The target is a CopG family transcriptional regulator from the Cyanobacteriota/Melainabacteria group.

Target sequence: MKRQTATKVAKPKVSLDMSVIQRLDESLPLQTDEWNRAEQLLMQLTEFAPNSLVMEVVNAIAVYADDQARRGYILGQEDLAKELKQRVA

Starting nanobody, numbered sequentially along the chain: QVQLVESGGGLVQAGGSLRLSCAASGSISSILLMGWYRQAPGKQRELVAAIFGSGNTLYADSVKGRFTISRDNAKNTVYLQMNSLKPGDTAVYYCNLLARVNGRIRTYWGQGTQVTVSS

Backbone model:
Amino acid sequence: MKRQTATKVAKPKVSLDMSVIQRLDESLPLQTDEWNRAEQLLMQLTEFAPNSLVMEVVNAIAVYADDQARRGYILGQEDLAKELKQRVA
Amino acid sequence: QVQLVESGGGLVQAGGSLRLSCAASGSISSILLMGWYRQAPGKQRELVAAIFGSGNTLYADSVKGRFTISRDNAKNTVYLQMNSLKPGDTAVYYCNLLARVNGRIRTYWGQGTQVTVSS
């Protein structure tokens, strides 16, 4: 998916309020088919790599995915707000 | 705030058993994994055992067959049953949590509990 209108890509700056954070927590389960598949592959990797390295990868992936989901939500809110503004105006 | 409270450590003779507990409290919305690490004097902290939200477990080679990790999801508590203890198991044991708290996935650590195995 390509963002056609952006001339400069910047990180979202707007903080989420606590009610939105709660809804995201309820709507973004940690145990998905994709994560379960990744987990199984990581368990297989322990046969060939130190357990400490595998756990570092788990931590890094989990934190990265959570940050990306949050950034995506914020950008979606900004895009919807612009669309609604154009319709009302 | 998240707090991890370890308990169950102590002094035990070689061949003995201990059961460690770690209770996680605070505004935890979901847990990806919980685990136990240990650190002996002059050594780096090492993974002992981990249990994922799925129930899958992971053990260090040095403890396989002797240690069992389990958890009680209703209490957000993880346990480490340590059997056939050896002097080389002597260390401070730390509980570890990877969980979503206040909208962010983060890693949390307990204060540690001492396990001492005498010969």

Every structure and outcome here is computed, and none has been confirmed by experiment.

The nanobody's Ile105, in CDR3, rests against the target's Leu30, Ala62 and Asp66, and its backbone hydrogen-bonds to Asp66. Is predicted binding tighter or looser after p.Ile105Leu?

Result: Tighter. Leucine keeps those contacts and also reaches the target's Val63. Moving the branch point farther from the backbone probably lets it fit this largely hydrophobic patch better. The mutant becomes the parent, the best design so far and the one that receives the next replacement.

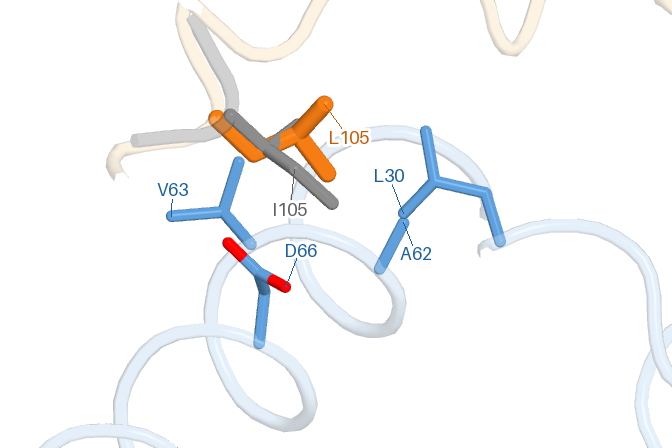
p.Ile105Leu beside the target's Leu30, Ala62, Val63 and Asp66, with the old side chain in gray, the new one in orange and target residues in blue. In every panel, a dashed line is a polar contact in that particular model; the discussion ignores those that don't recur across predictions.

The parent's Leu105 now touches the target's Leu30, Ala62, Val63 and Asp66. Does p.Leu105Phe do anything to predicted binding?

Result: Yes, it weakens it. Phenylalanine stays on Ala62 and Asp66 but loses Leu30 and Val63. Among other shifts, the nanobody's Arg100 gives up a hydrogen bond to the backbone of target Leu28. The large ring seems to fit poorly and offers no polar group in compensation, so leucine stays.

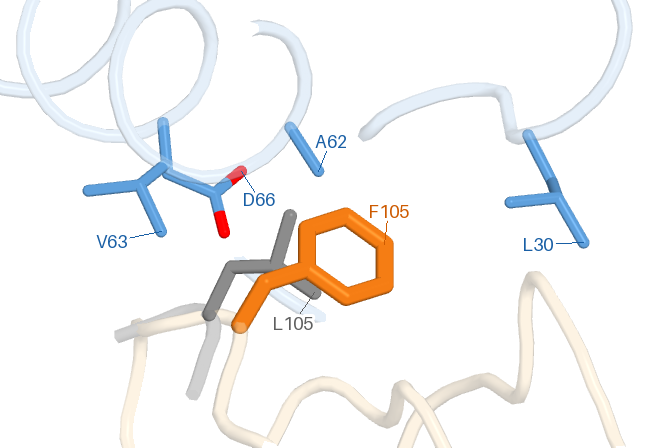
p.Leu105Phe with the target's Leu30, Ala62, Val63 and Asp66.

In CDR1, Leu33 lies against the target's Met55. What is the predicted verdict on p.Leu33Phe: tighter, looser or the same binding?

Result: The same. The ring keeps Met55 and extends to the target's Val58, but more hydrophobic contact here brings no evident gain. The parent is unchanged.

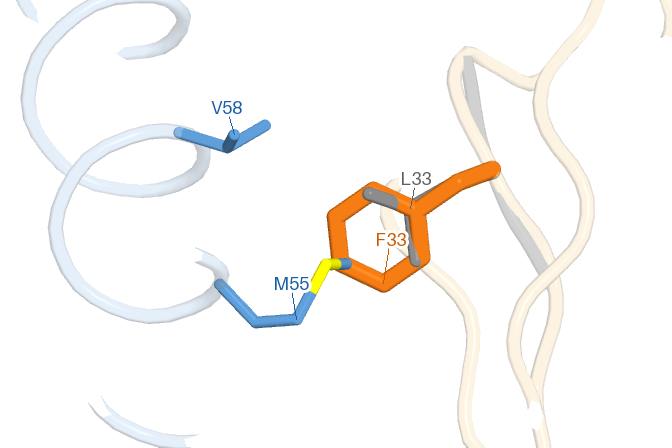
p.Leu33Phe with the target's Met55 and Val58.

Ser54, in CDR2, hydrogen-bonds to the target's Glu39. Relative to the parent, is the p.Ser54Pro mutant predicted to be a tighter or a looser binder?

Result: Neither; modelled affinity is about level. Proline cannot donate a hydrogen bond and only grazes the target's Gln31, Asn36 and Glu39. The serine's bond may be worth little because water can serve the glutamate about as well. Proline is not carried forward.

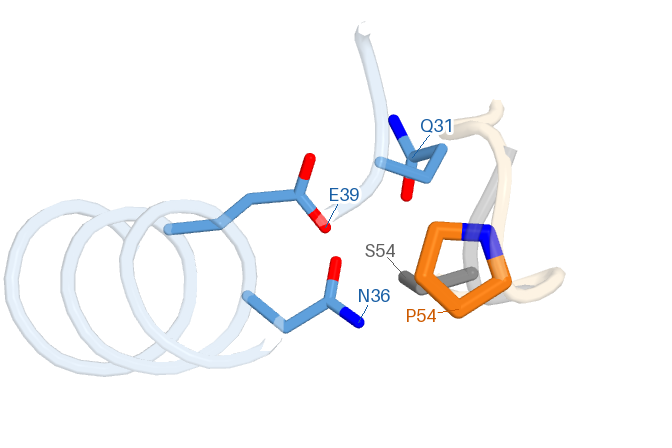
p.Ser54Pro with the target's Gln31, Asn36 and Glu39.

Leu32, in CDR1, sits on the target's Leu30 and Trp35. Should we expect tighter or looser binding after p.Leu32Gly?

Result: Neither, really. Glycine loses Trp35 and barely reaches Leu30. Contacts shift elsewhere: the nanobody's Asn56 gains the target's Met43, for example, while its Leu58 loses that residue. Such rearrangements may offset the missing side chain, though the contacts give no clear explanation. Leu32 remains.

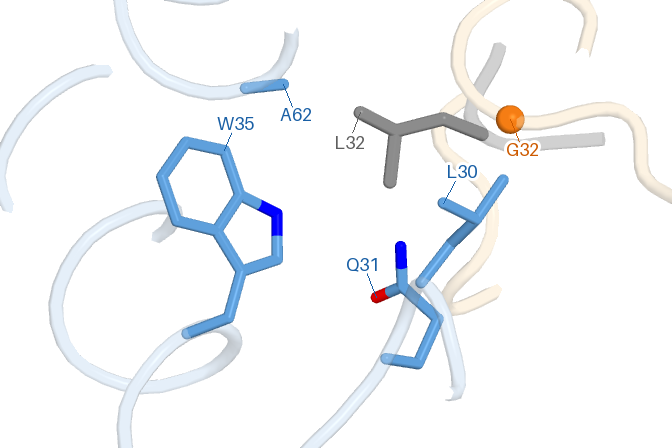
p.Leu32Gly with the target's Leu30, Gln31, Trp35 and Ala62.

Back in CDR3, Leu105 covers the target's Leu30, Ala62, Val63 and Asp66. Does p.Leu105His change predicted binding at all?

Result: Not really, it's neutral. Histidine loses Val63, but unlike phenylalanine it holds on to Leu30 and adds a side-chain hydrogen bond to Asp66. That polar contact plausibly makes up for the lost packing. The parent keeps leucine.

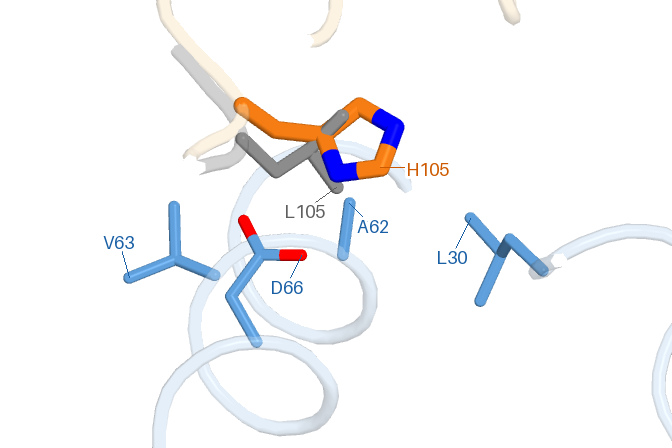
p.Leu105His with the target's Leu30, Ala62, Val63 and Asp66.

Gly53, in CDR2, only brushes the target's Gln31. Does p.Gly53Asp give tighter, looser or the same binding in the model?

Result: The same. Aspartate also makes only a glancing contact with Gln31. Its charge probably stays in solvent, where it neither helps nor hurts. Glycine stays.

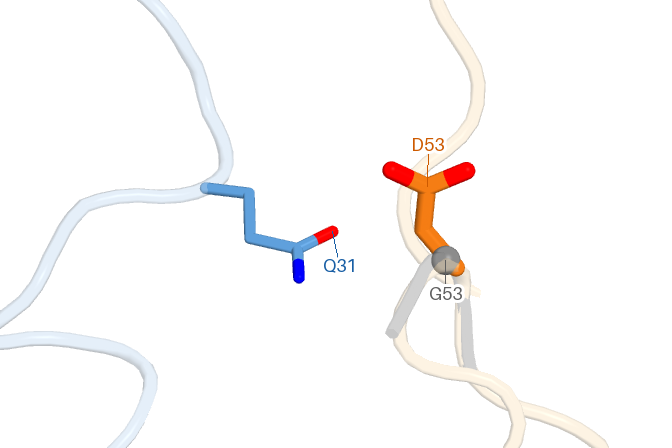
p.Gly53Asp with the target's Gln31.

Arg100, in CDR3, forms salt bridges with the target's Asp25 and Asp66, hydrogen-bonds to the backbone of Asp25 and Leu28, and lies against Asp25 and Leu30. Compared with the parent, is p.Arg100Lys expected to bind more tightly or more loosely?

Result: More loosely. Lysine preserves the salt bridges and the Leu30 contact, but loses the hydrogen bonds to the target backbone and the packing on Asp25. Positive charge alone appears insufficient. Arginine's broad, flat guanidinium group can donate hydrogen bonds over a wider span than lysine's amine, and it is retained.

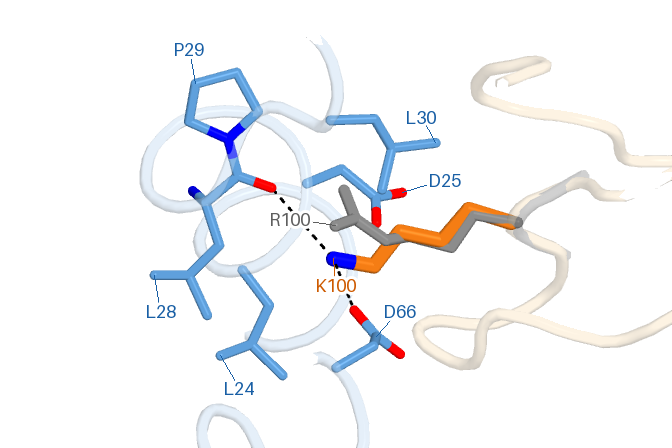
p.Arg100Lys with the target's Asp25, Leu28, Leu30 and Asp66.

Gly103, also in CDR3, makes faint contact with the target's Ile21, Asp25, Asp66 and Arg70. Is computed binding tighter or looser after p.Gly103Ala?

Result: Neither, really. The added methyl group settles against the target's Ile21 and Leu24. There is room for it, but it may bury too little surface to matter. The parent stands.

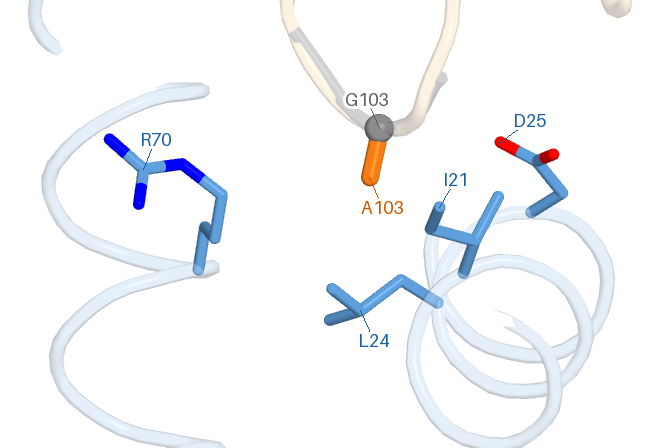
p.Gly103Ala with the target's Ile21, Leu24, Asp25 and Arg70.

In CDR2, Gly53 is still just within reach of the target's Gln31. Does p.Gly53Ser have any effect on predicted binding?

Result: Not really. Serine makes a hydrogen bond to Gln31, yet fares like glycine and aspartate. This looks like a tolerant position at the rim, where a new bond may simply replace one to water. Serine is not adopted.

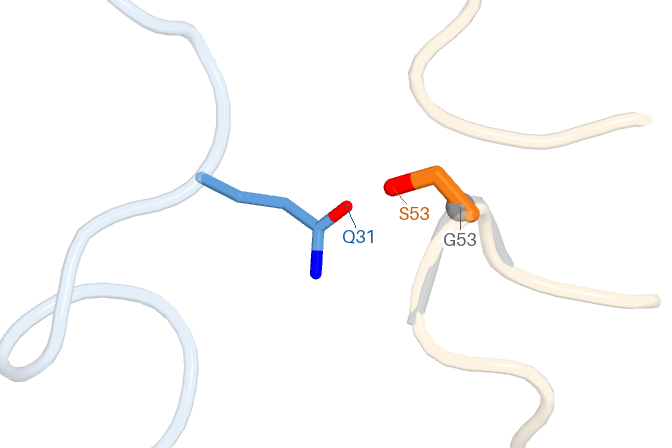
p.Gly53Ser with the target's Gln31.

Leu33, in CDR1, still leans on the target's Met55. What is the modelled verdict on p.Leu33Asn: tighter, looser or the same binding?

Result: Tighter. Asparagine trades the Met55 contact for a hydrogen bond to the target's Asn59. Nearby, the nanobody's Leu32, Leu47 and Asn56 gain contacts with the target's Gln31, Ser52 and Met43 respectively, although Leu105 loses its backbone bond to Asp66. Since phenylalanine's extra bulk made no difference, a well-placed polar partner seems more useful here than hydrophobic surface, perhaps helped by the surrounding adjustments. This mutant becomes the parent.

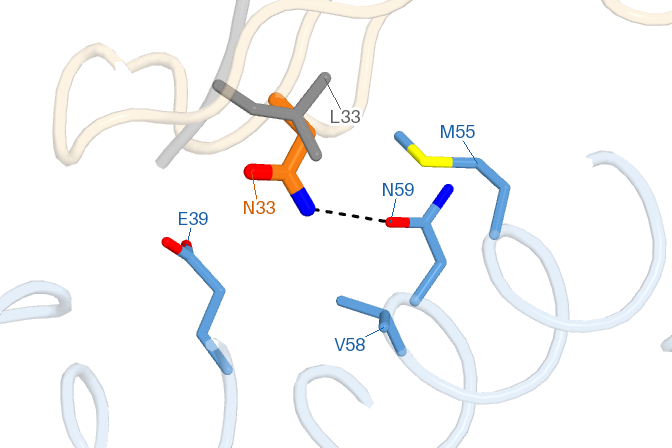
p.Leu33Asn with the target's Glu39, Met55, Val58 and Asn59.

Leu98, in CDR3, also touches the target's Asn59. Against the new parent, is the p.Leu98Val mutant predicted to be a tighter or a looser binder?

Result: Neither; expected affinity roughly matches the parent's. The shorter valine still reaches Asn59, and contacts are both gained and lost around CDR1. Leucine's extra length seems unnecessary, but with no gain from trimming it, Leu98 stays.

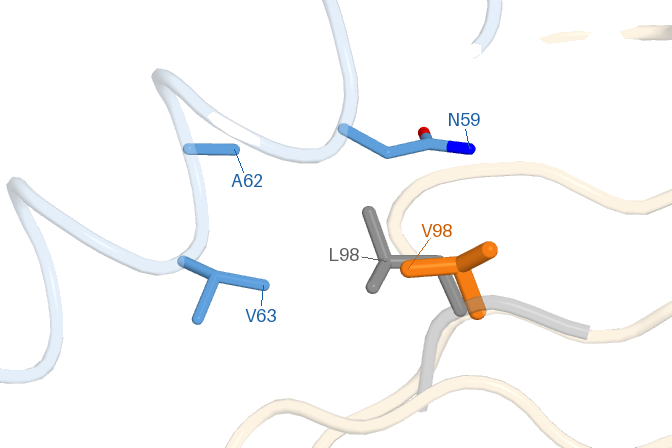
p.Leu98Val with the target's Asn59, Ala62 and Val63.

The nanobody's Leu58, in CDR2, lies on the target's Thr46 and Asn51. Is predicted binding tighter or looser after p.Leu58Met?

Result: Neither, really. The longer, flexible methionine keeps those contacts and adds the target's Met43, while the nanobody's Leu47 loses a backbone hydrogen bond to target Ser52. The changes may cancel, and the replacement is set aside.

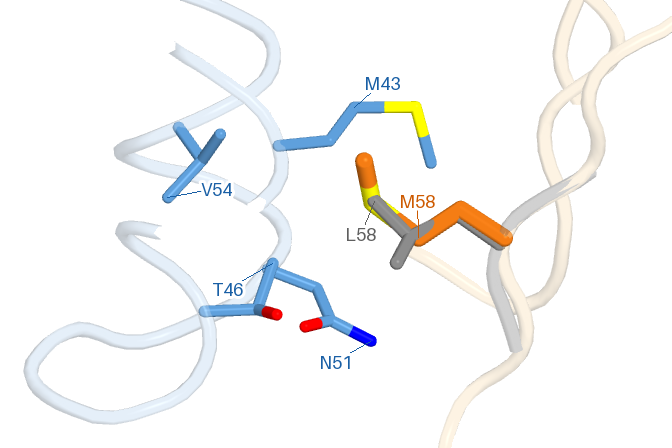
p.Leu58Met with the target's Met43, Thr46 and Asn51.

In CDR3, Leu98 continues to rest against the target's Asn59. Does p.Leu98Ser do anything to computed binding?

Result: Not really, it's neutral. Serine swaps packing on Asn59 for a hydrogen bond to it. With leucine, valine and serine all comparable, this position appears undemanding, and bonding to Asn59 is evidently no guarantee of improvement. The parent is unchanged.

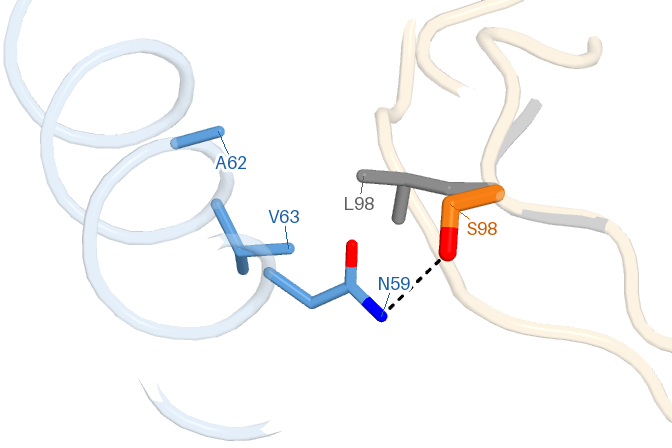
p.Leu98Ser with the target's Asn59, Ala62 and Val63.

Ala50, in CDR2, sits against the target's Met55. Does the prediction for p.Ala50Leu come out tighter, looser or the same?

Result: Looser. Leucine still touches Met55 but finds no new partner, and the nanobody's Leu32 and Leu47 lose their packing on the target's Gln31 and Ser52 respectively. The likely reason is crowding: alanine already fills the space, and a larger side chain nudges the surfaces apart. Alanine stays.

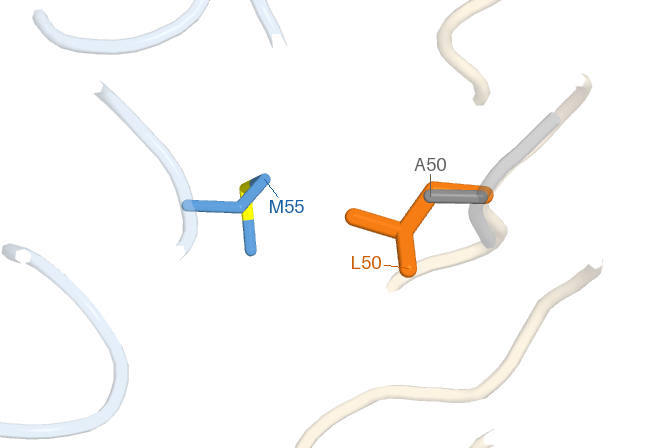
p.Ala50Leu with the target's Met55.

In the current parent, Arg100 bridges the target's Asp25 and Asp66, bonds to the backbone of Asp25 and Leu28, and touches Leu30 and the like-charged Arg70. Relative to the parent, is p.Arg100Tyr predicted to be a tighter or a looser binder?

Result: Much looser. Tyrosine hydrogen-bonds to Asp66 and lies against it and Arg70, but the salt bridges and the contacts with Asp25, Leu28 and Leu30 disappear. The nanobody's Ser29 also loses its bond to Asp25. Neither relief from the nearby positive charge nor a new salt bridge between the nanobody's Arg104 and the target's Asp67 makes up for this. Lysine kept the charge and suffered less, which suggests that both charge and hydrogen-bonding geometry matter. Arginine stays.

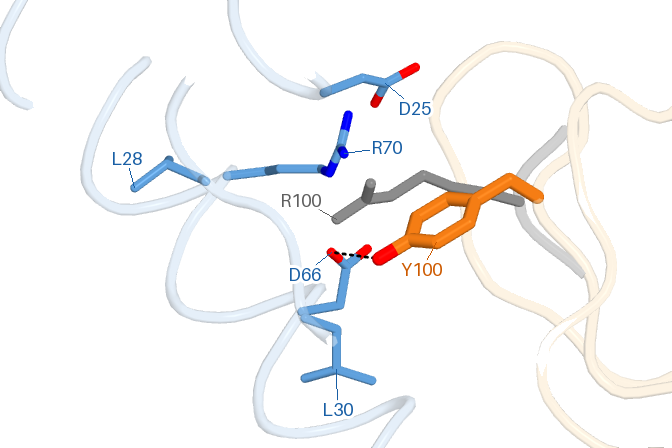
p.Arg100Tyr with the target's Asp25, Leu28, Leu30, Asp66 and Arg70.

The best design overall carries p.Ile105Leu and p.Leu33Asn. Its predicted binding is far better than the starting nanobody's, and its interface is modelled with confidence.

Final sequence: QVQLVESGGGLVQAGGSLRLSCAASGSISSILNMGWYRQAPGKQRELVAAIFGSGNTLYADSVKGRFTISRDNAKNTVYLQMNSLKPGDTAVYYCNLLARVNGRLRTYWGQGTQVTVSS

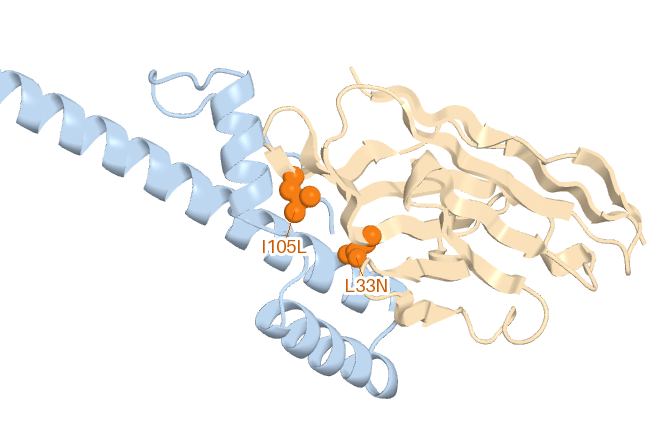
The whole final complex, with the target in pale blue, the nanobody in pale orange and the side chains of p.Leu33Asn and p.Ile105Leu as orange spheres.

So what does this target want from a binder? Above all, the predictions favor arginine at nanobody position 100, where it can pair with the target's Asp25 and Asp66 and bond to the backbone of Asp25 and Leu28. At position 105 they favor leucine for the patch formed by the target's Leu30, Ala62 and Val63, with histidine a comparable option that also bonds to Asp66. Position 33 does best with asparagine facing the target's Asn59, and position 50 with a small alanine against the target's Met55. The nanobody's Leu47 and Phe52 also cover Met55 in the model, but were never varied.

Nanobody positions 32, 53, 54, 58, 98 and 103 tolerate the replacements tried without a predicted gain, even where a new contact appears. The predictions argue against giving up Arg100, even for lysine, and against adding bulk with phenylalanine at 105 or leucine at 50.